The target was an SIS domain protein from Actinomyces, or possibly one domain of it: MGVHDLDLQASSRSLDAAVFEKVADLLADENRRLHLAAVASGRPVMRYFATLLGYLRGNVVLLDGPDVWAHAAAGIDSDSVVMVSVFDRSPAPVAALIETASEAGASTVMVTNRPGGPLTAEVDHLLAITSQSSPMFRSRVPLMAVLEALLDAICVRVEGADERAGRIEEFFERAGSYVTS

The starting design was a 71-residue minibinder: SSQEEQFFEQIHGLIKISRKIEAGEVTDEDYEELEAIGEKVLESDDDSEDGNLAKEVARVVLQAAAEAAAS

Modelled complex:
């Protein structure tokens, strides 16, 4: 079974497996320059994802501030993939980035826990989870789990993935456990 | 930064254990590690975006572990 990570989404709604596989293909293609962007509560989520993804493939740019977005926009072309993480309303910088990327012929991906939010119809690929969690309590954990599933899927697609996955696990085992350190 | 890397290492450890809980593969050692990482994260006085994400992950995963252990 090659897609064991899909059971992560089963409790609240099925993730579209075809879209998940297309996004994994896009993110695993090292010939494409990947731009990762987020605002507000999505910023640390995308920093986390970019850090882990950087162990698996090169050619990744994290868009961490408005002046970096201006430079990144100038370099976006049809070889680019632009992925945004959205948890809030989609503020003007996100809309501008998606518009610029689409006009340049880049592939666009949105990852969000709010499938009815603005701009969801404007991206090429939407990875969204619907949570049955109480509306009073928001959590970024289900979306981070989807990002971890994408890392696994990218790992099996990228040349040298077994070796890179082993180095990631060795690094985190050494650094991240009270018991093993 | 080394602080940013430390939070991401803690988050990764917590999410890894969360996935084991969902798969029914969690061990007693995993629960001990979860509690240790969670306590350290939740006791941090760092209010950065990364620190707050780590605290959110810790709270959610500790709650999920408590519910799994009770069932």
């Amino acid at each position: 079974m090659g897609v064991h990570d899909l059971d992560l989404q089963a409790s609240s709604r099925s993730l579209d497996a075809a879209v998940f596989e297309k996004v994994a293909d896009l993110l695993a293609d090292e010939n494409r320059r990947l731009h990762l962007a987020a605002v507000a509560s999505g910023r640390p989520v995308m920093r986390y994802f970019a850090t882990l993804l950087g162990y698996l493939r090169g050619n990744v740019v994290l868009l961490d501030g408005p002046d970096v977005w201006a430079h990144a926009a100038a370099g976006i072309d049809s070889d680019s993939v632009v992925m945004v993480s959205v948890f809030d309303r989609s503020p003007a910088p996100v809309a501008a980035l998606i518009e610029t990327a689409s006009e340049a012929g880049a592939s666009t991906v949105m990852v969000t826990n709010r499938p009815g939010g603005p701009l969801t119809a404007e991206v090429d690929h939407l990875l969204a989870i619907t949570s049955q969690s109480s509306p009073m309590f928001r959590s970024r954990v289900p979306l981070m789990a989807v990002l971890e599933a994408l890392l696994d899927a990218i790992c099996v697609r990228v040349e040298g993935a077994d070796e890179r996955a082993g180095r990631i696990e060795e690094f985190f085992e050494r650094a991240g456990s009270y018991v093993t350190s | 930064s080394s602080q940013e890397e430390q939070f991401f290492e803690q988050i990764h450890g917590l999410i890894k254990i969360s996935r084991k809980i969902e798969a029914g593969e969690v061990t007693d050692e995993d629960y001990e590690e979860l509690e240790a990482i969670g306590e350290k994260v939740l006791e941090s006085d760092d209010d950065s975006e990364d620190g707050n994400l780590a605290k959110e992950v810790a709270r959610v995963v500790l709650q999920a572990a408590a519910e799994a252990a009770a069932s």

Let's get our bearings. The site was mostly helical, built chiefly from the target's Arg43 to Leu52 and Met136 to Asp152. It mixed nonpolar surface, such as Pro44, Tyr48 and Val141, with charged residues, such as Arg47, Arg140 and Glu148. The binder faced it mainly with helices 1 and 3, and each step ranked a variant against the running best. All the structures and effects on binding came from computation, and none was measured.

## Step 1: Val57→Asn

With Val57→Asn, in the binder's helix 3, computed binding went down sharply. The valine had rested against the target's Val141, and the variant could not be placed on the target with confidence. Asparagine is close to valine in size, but its amide needs hydrogen-bond partners, which this nonpolar spot probably could not supply. The starting design stayed the running best.

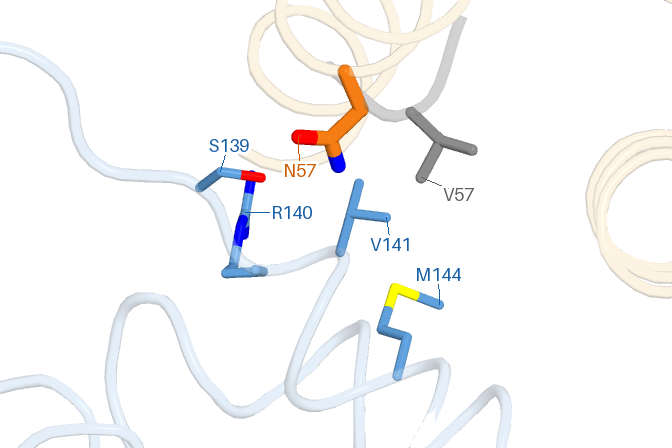
Val57→Asn, overlaid on the earlier pose, with the old side chain in gray, the new one in orange and the target's Arg140, Val141 and Met144 in blue. Here and below, any dashes link polar atoms that lie close in one sampled model; only those that persist from model to model count as bonds in the text.

## Step 2: Phe8→Asp and His12→Arg

The helix 1 pair Phe8→Asp and His12→Arg underperformed badly in silico and was dropped. Phe8 had lain against the target's Arg47, Tyr48 and Thr51, while His12 had hydrogen-bonded to its Glu148 and touched its Phe172. No reliable pose emerged afterward. Trading an aromatic ring for a small charged group seemed costly, but either mutation could have been responsible.

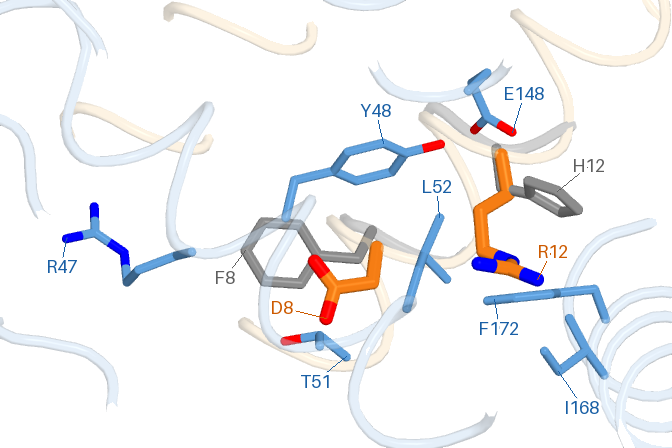
Phe8→Asp and His12→Arg, overlaid on the earlier pose, near the target's Arg47, Tyr48, Thr51, Glu148 and Phe172.

## Step 3: Glu56→Thr

Glu56→Thr, in helix 3, sent computed binding far down. Consider what the glutamate had been doing: it lay along the target's Ser139 and Arg140, hydrogen-bonded to that arginine's backbone and formed a salt bridge with its side chain. The variant had no trustworthy pose and was set aside. A short, branched threonine presumably could not reach those partners.

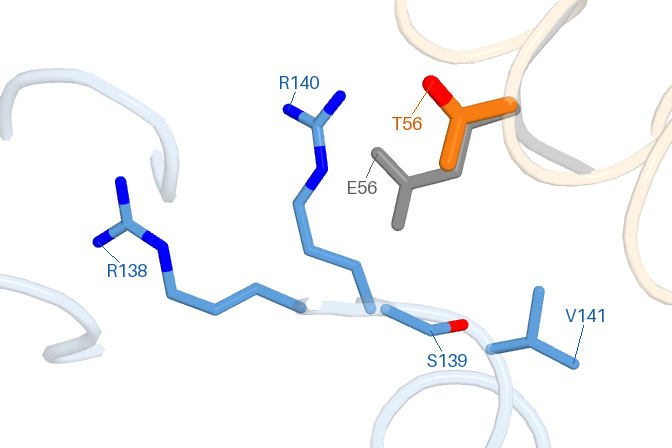
Glu56→Thr, superimposed on the earlier pose, beside the target's Ser139 and Arg140.

## Step 4: Glu56→Lys

At the same position, Glu56→Lys underperformed by a wide margin in silico. Again the model could not settle on a placement. Lysine had the length, but it could not accept a hydrogen bond, and its positive charge probably sat poorly beside the target's Arg140. The glutamate stayed.

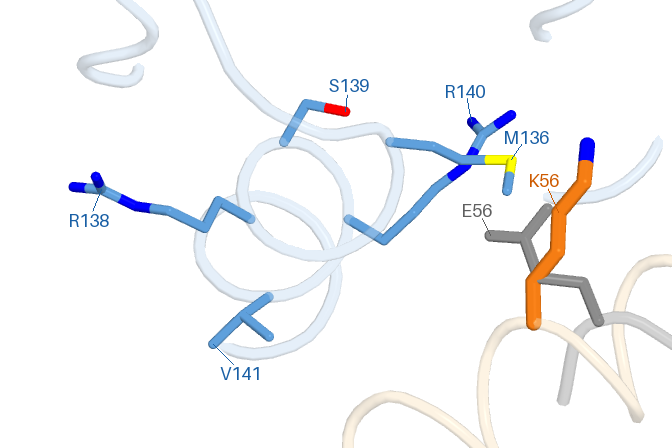
Glu56→Lys with the target's Arg138, Ser139 and Arg140.

## Step 5: Leu53→Met

Computed binding went down with Leu53→Met, in helix 3. Methionine met the same target residues as leucine: Pro44, Val45, Arg140 and Met144. Elsewhere, the binder's Ile15 reached the target's Val141, but its Lys40 left the target's Tyr178, and its Glu49 lost packing against the target's Arg43 and Pro44. The local contacts did not explain the loss, though the less flexible leucine may have seated the helix better. Leucine was retained.

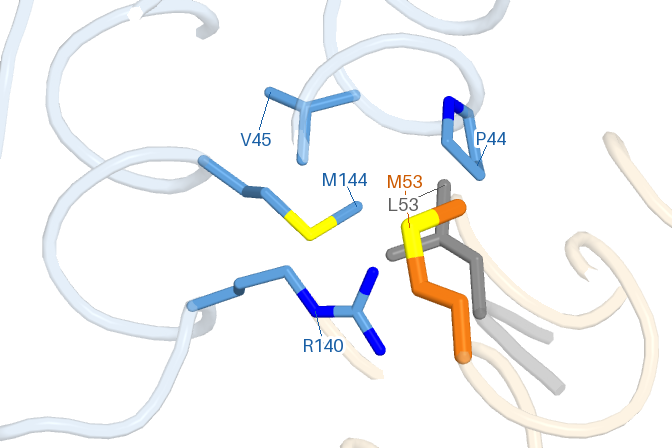
Leu53→Met among the target's Pro44, Val45, Arg140 and Met144.

## Step 6: Asp50→Met

With Asp50→Met, also in helix 3, computed binding went up sharply. Aspartate had formed a salt bridge with the target's Arg47, whereas methionine lay against that arginine and the target's Pro44. The binder's Phe8, Lys40 and Glu49 lost packing against the target's Arg47, Tyr178 and Arg43, respectively.

Why might giving up a salt bridge pay? An exposed ion pair competes with water, and covering the proline ring and the arginine's hydrocarbon stem was plausibly worth more. This variant became the running best.

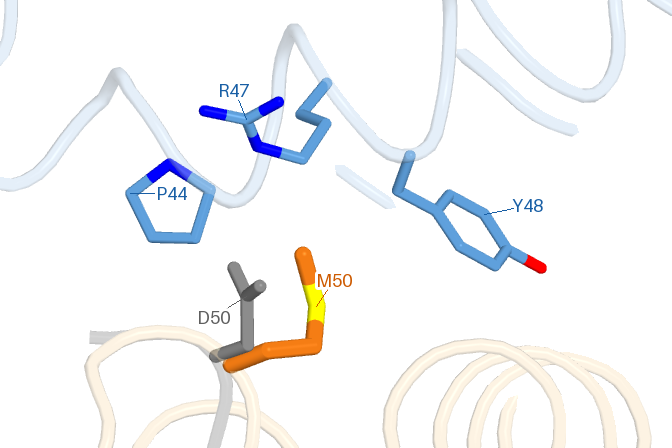
Asp50→Met beside the target's Pro44, Arg47 and Tyr48.

## Step 7: Glu56→Asn and Val57→Leu

Together, Glu56→Asn and Val57→Leu underperformed in silico. Asn56 made no lasting target contact, so the glutamate's links to Arg140 were gone, while Leu57 touched the target's Arg140 and Met144 as well as Val141. The binder's Ile15, Ser18 and Met50 gained contacts, but its Arg19 lost a salt bridge to the target's Asp152, and its Val60 left the target's Val141. Asparagine may have been too short, although the pair could not be disentangled. Neither mutation was kept.

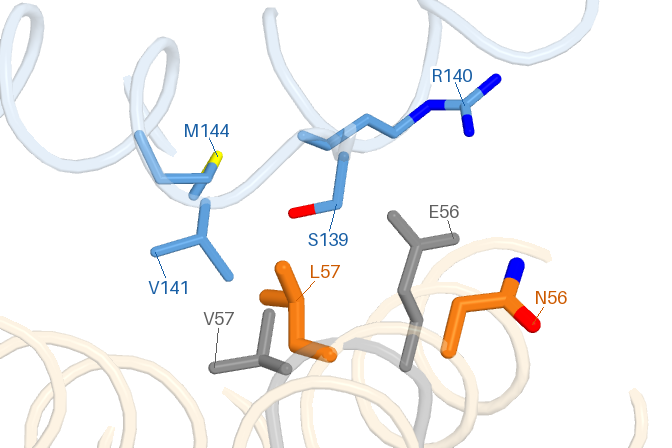
Glu56→Asn and Val57→Leu with the target's Ser139, Arg140, Val141 and Met144.

## Step 8: Phe8→Ile

Back in helix 1, Phe8→Ile outperformed the running best in silico. Isoleucine kept the ring's contacts with the target's Tyr48 and Thr51 and added Leu52. The binder's His12, Met50 and Val57 also picked up the target's Leu52, Tyr48 and Met144, respectively. A smaller side chain that was still hydrophobic apparently let the surfaces fit more closely. Ile8 was carried forward with Met50.

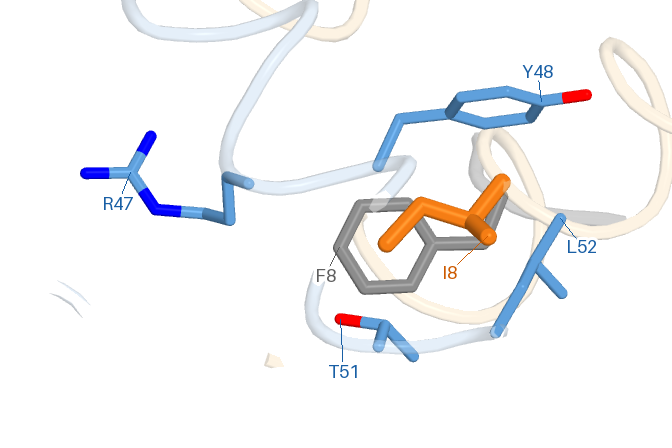
Phe8→Ile near the target's Tyr48, Thr51 and Leu52.

## Step 9: Gln10→Ile and Met50→Gln

Gln10→Ile with Met50→Gln took computed binding far down. Gln10, in helix 1, had made no stable contact, whereas Met50 had covered the target's Pro44, Arg47 and Tyr48. The variant gave no dependable pose and was discarded. A polar amide on that largely nonpolar patch was the likelier culprit, but neither mutation was tested alone.

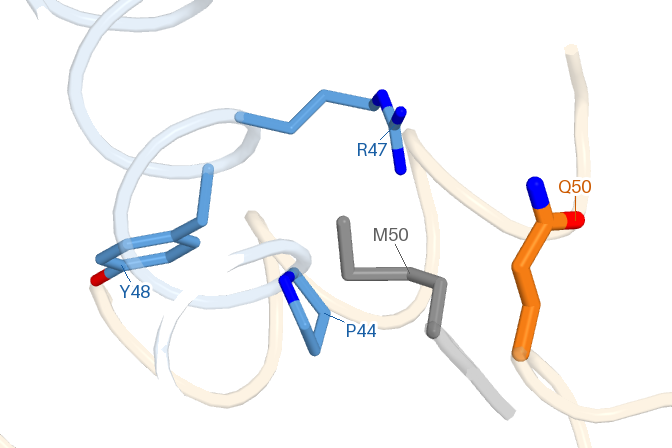
Met50→Gln, overlaid on the earlier pose, with the target's Pro44, Arg47 and Tyr48.

## Step 10: Glu22→Gln

Glu22→Gln, in helix 1, left computed binding about unchanged. The glutamate had no regular partner on the target. Glutamine touched the target's Leu8 and hydrogen-bonded to its backbone and to the target's Ser12. Notice that new contacts brought no clear benefit, perhaps because these hydrogen bonds merely replaced ones to water. The mutation was not carried forward.

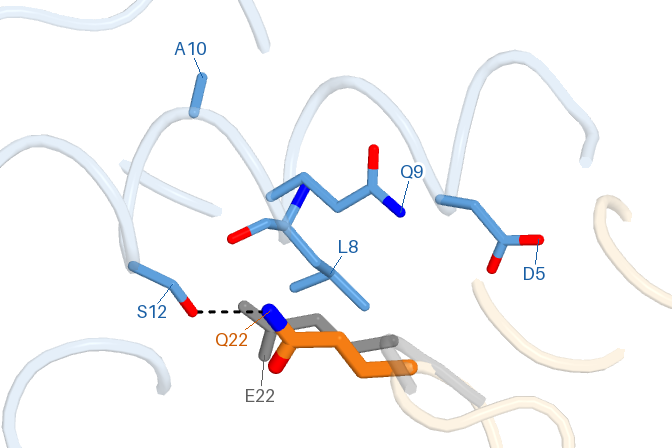
Glu22→Gln near the target's Leu8 and Ser12.

## Step 11: Met50→Pro

Met50→Pro heavily underperformed in silico. Proline held none of methionine's contacts with the target's Pro44, Arg47 and Tyr48. The binder shifted, and its Glu49 lost the salt bridge to the target's Arg43. Proline has little reach and no backbone amide hydrogen, so it may have both uncovered the patch and disturbed helix 3. Methionine remained.

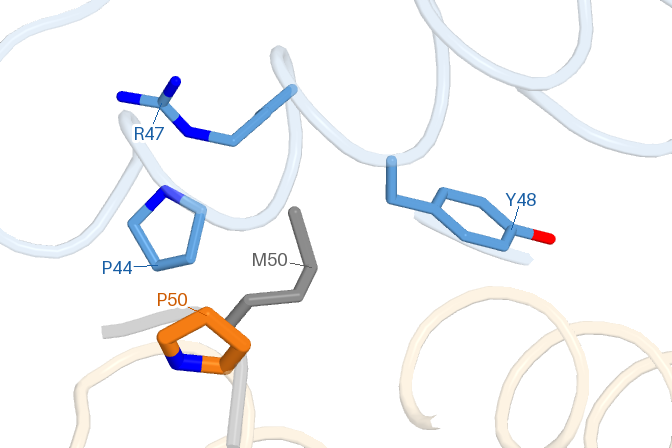
Met50→Pro with the target's Pro44, Arg47 and Tyr48.

## Step 12: Glu56→Gln

Computed binding held roughly level with Glu56→Gln. The pose moved and the salt bridge disappeared, yet glutamine still hydrogen-bonded to the target's Arg140. Set beside threonine, lysine and asparagine, this suggested that the position needed a hydrogen-bond acceptor with glutamate's reach more than it needed a negative charge. The running best kept Glu56.

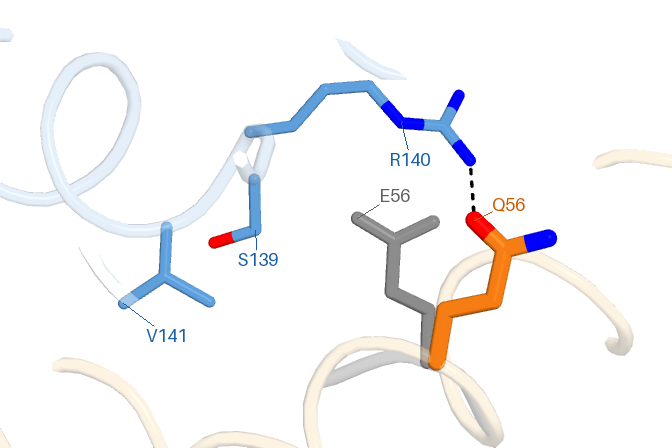
Glu56→Gln beside the target's Ser139, Arg140 and Val141.

## Step 13: Ile8→Val and Ile37→Val

Ile8→Val with Ile37→Val roughly matched the running best in silico. Val8 retained the target's Tyr48, Thr51 and Leu52 and added Phe172. Position 37, in the binder's helix 2, had no persistent target contact before or after. Position 8 thus seemed to accept either compact, branched hydrophobic residue. Neither mutation was adopted.

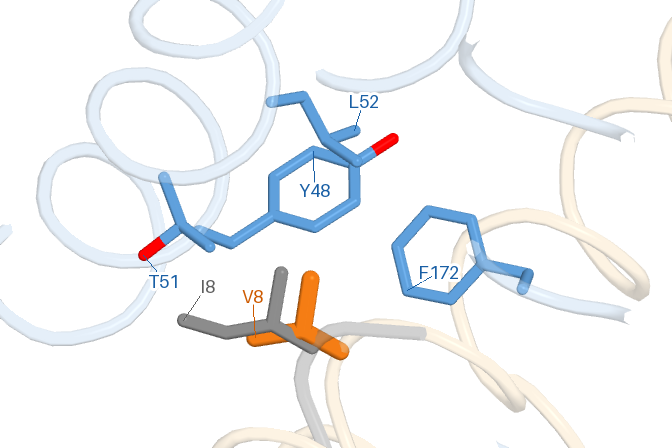
Ile8→Val among the target's Tyr48, Thr51, Leu52 and Phe172.

## Step 14: Ile15→Phe

After Ile15→Phe, in helix 1, computed binding was much the same. Both side chains lay against the target's Met144, Ala145 and Glu148. The ring also reached the target's Val141, as did the binder's Glu56. There appeared to be room for more bulk but no clear reward for it, and Ile15 stayed.

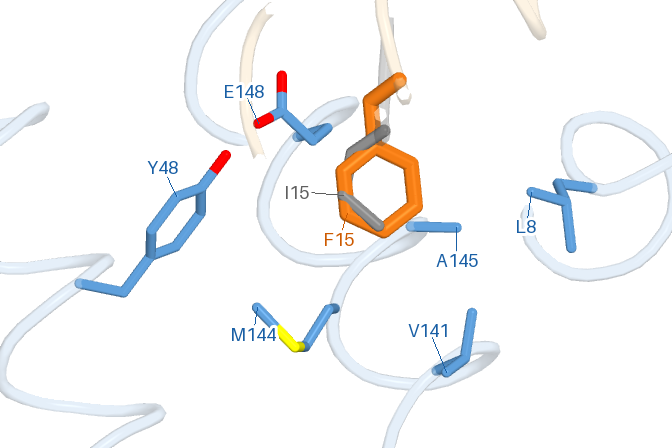
Ile15→Phe with the target's Val141, Met144, Ala145 and Glu148.

## Step 15: Arg19→His and Met50→Tyr

Arg19→His and Met50→Tyr drove computed binding steeply down. Arg19, in helix 1, had stretched across the target's Ala145, Glu148 and Ala149 to a salt bridge with Asp152; histidine touched only Glu148. Tyr50 lay against the target's Arg47 and hydrogen-bonded to it, but gave up Pro44 and Tyr48. The binder's Ile15 also lost the target's Met144. Both positions surrendered contacts, so neither could take the blame alone, and the pair was dropped.

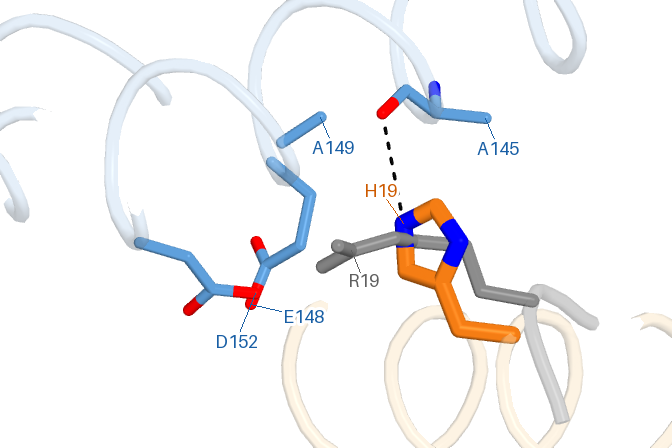
Arg19→His near the target's Ala145, Glu148, Ala149 and Asp152.

## Step 16: Ser18→Tyr and Glu22→Met

The helix 1 pair Ser18→Tyr and Glu22→Met outperformed the running best in silico. Neither original residue had engaged the target consistently. Tyr18 now lay on the target's Val141 and Ala145, while Met22 still lacked a steady partner. A large ring covering small nonpolar residues was the natural explanation, though no variant isolated it. Both mutations entered the running best.

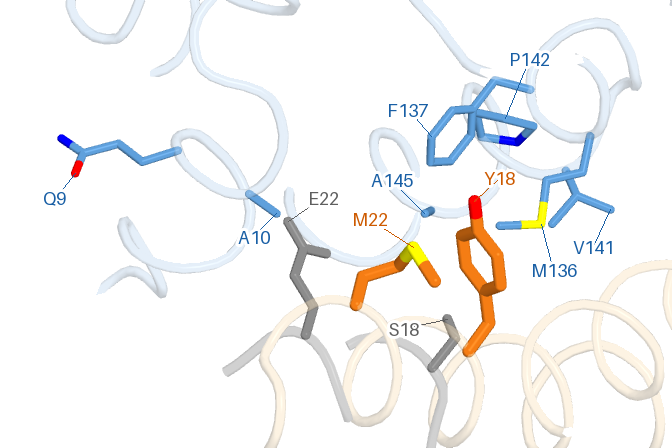
Ser18→Tyr and Glu22→Met with the target's Met136, Phe137, Val141 and Ala145.

## Step 17: Val57→Leu

With Val57→Leu on its own, computed binding went down a long way. Valine had touched the target's Val141 and Met144, and leucine kept only Val141. The binder's His12 gained packing and a hydrogen bond with the target's Tyr48, which did not compensate. Taken with the asparagine result, this suggested that position 57 depended on shape as well as hydrophobicity. Leucine's milder loss in step 7 had come with a partner mutation and a different background. Valine stayed.

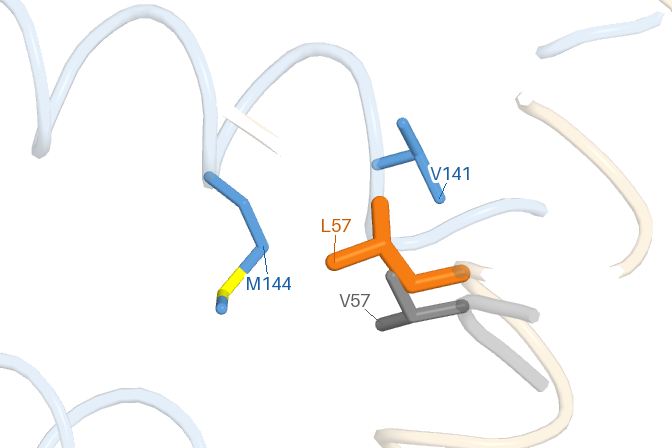
Val57→Leu beside the target's Val141 and Met144.

## The overall best

The best design of the series carried Phe8→Ile, Ser18→Tyr, Glu22→Met and Asp50→Met. It far outperformed the start in silico, and its interface was predicted with confidence.

Its sequence was: SSQEEQFIEQIHGLIKIYRKIMAGEVTDEDYEELEAIGEKVLESDDDSEMGNLAKEVARVVLQAAAEAAAS

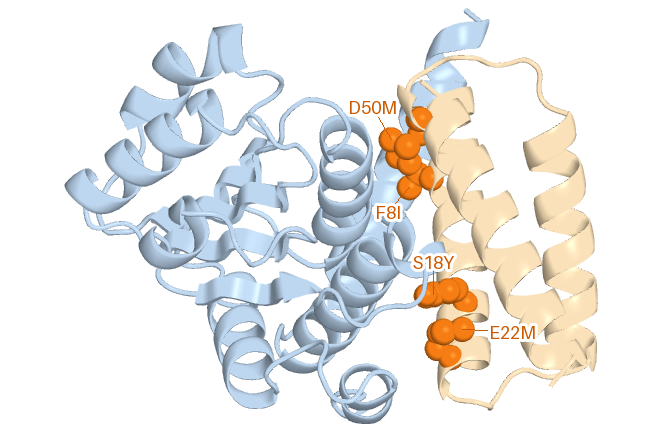
The whole final complex, with the target in pale blue, the binder in pale orange and the side chains that differ from the start as orange spheres.

So what did this target want from a binder? On helix 3, the predictions favored a hydrophobic strip: Met50 over the target's Pro44, Arg47 and Tyr48, Leu53 against its Pro44, Val45 and Met144, and Val57 and Val60 on its Val141. On helix 1, they favored a compact, branched hydrophobic residue at position 8, which shared the target's Tyr48 with the binder's Ile11. Isoleucine or phenylalanine served at 15, and tyrosine at 18 probably helped by covering the target's Val141 and Ala145.

Around that core, the predictions favored glutamate or glutamine at binder position 56, reaching the target's Arg140. The best model also kept a hydrogen bond from the binder's His12 to the target's Glu148, and salt bridges from the binder's Glu4, Arg19 and Glu49 to the target's Arg47, Asp152 and Arg43, respectively, though none of these was tested alone.

The predictions disfavored aspartate or proline at binder position 50, methionine at 53, threonine or lysine at 56, and asparagine or leucine at 57. The binder's Asp8, Arg12, His19, Gln50, Tyr50 and Asn56 were suspect too, but appeared only in paired mutations. Overall, predicted binding was best with closely fitting nonpolar side chains in the middle of the site and polar ones long enough to reach their partners around it.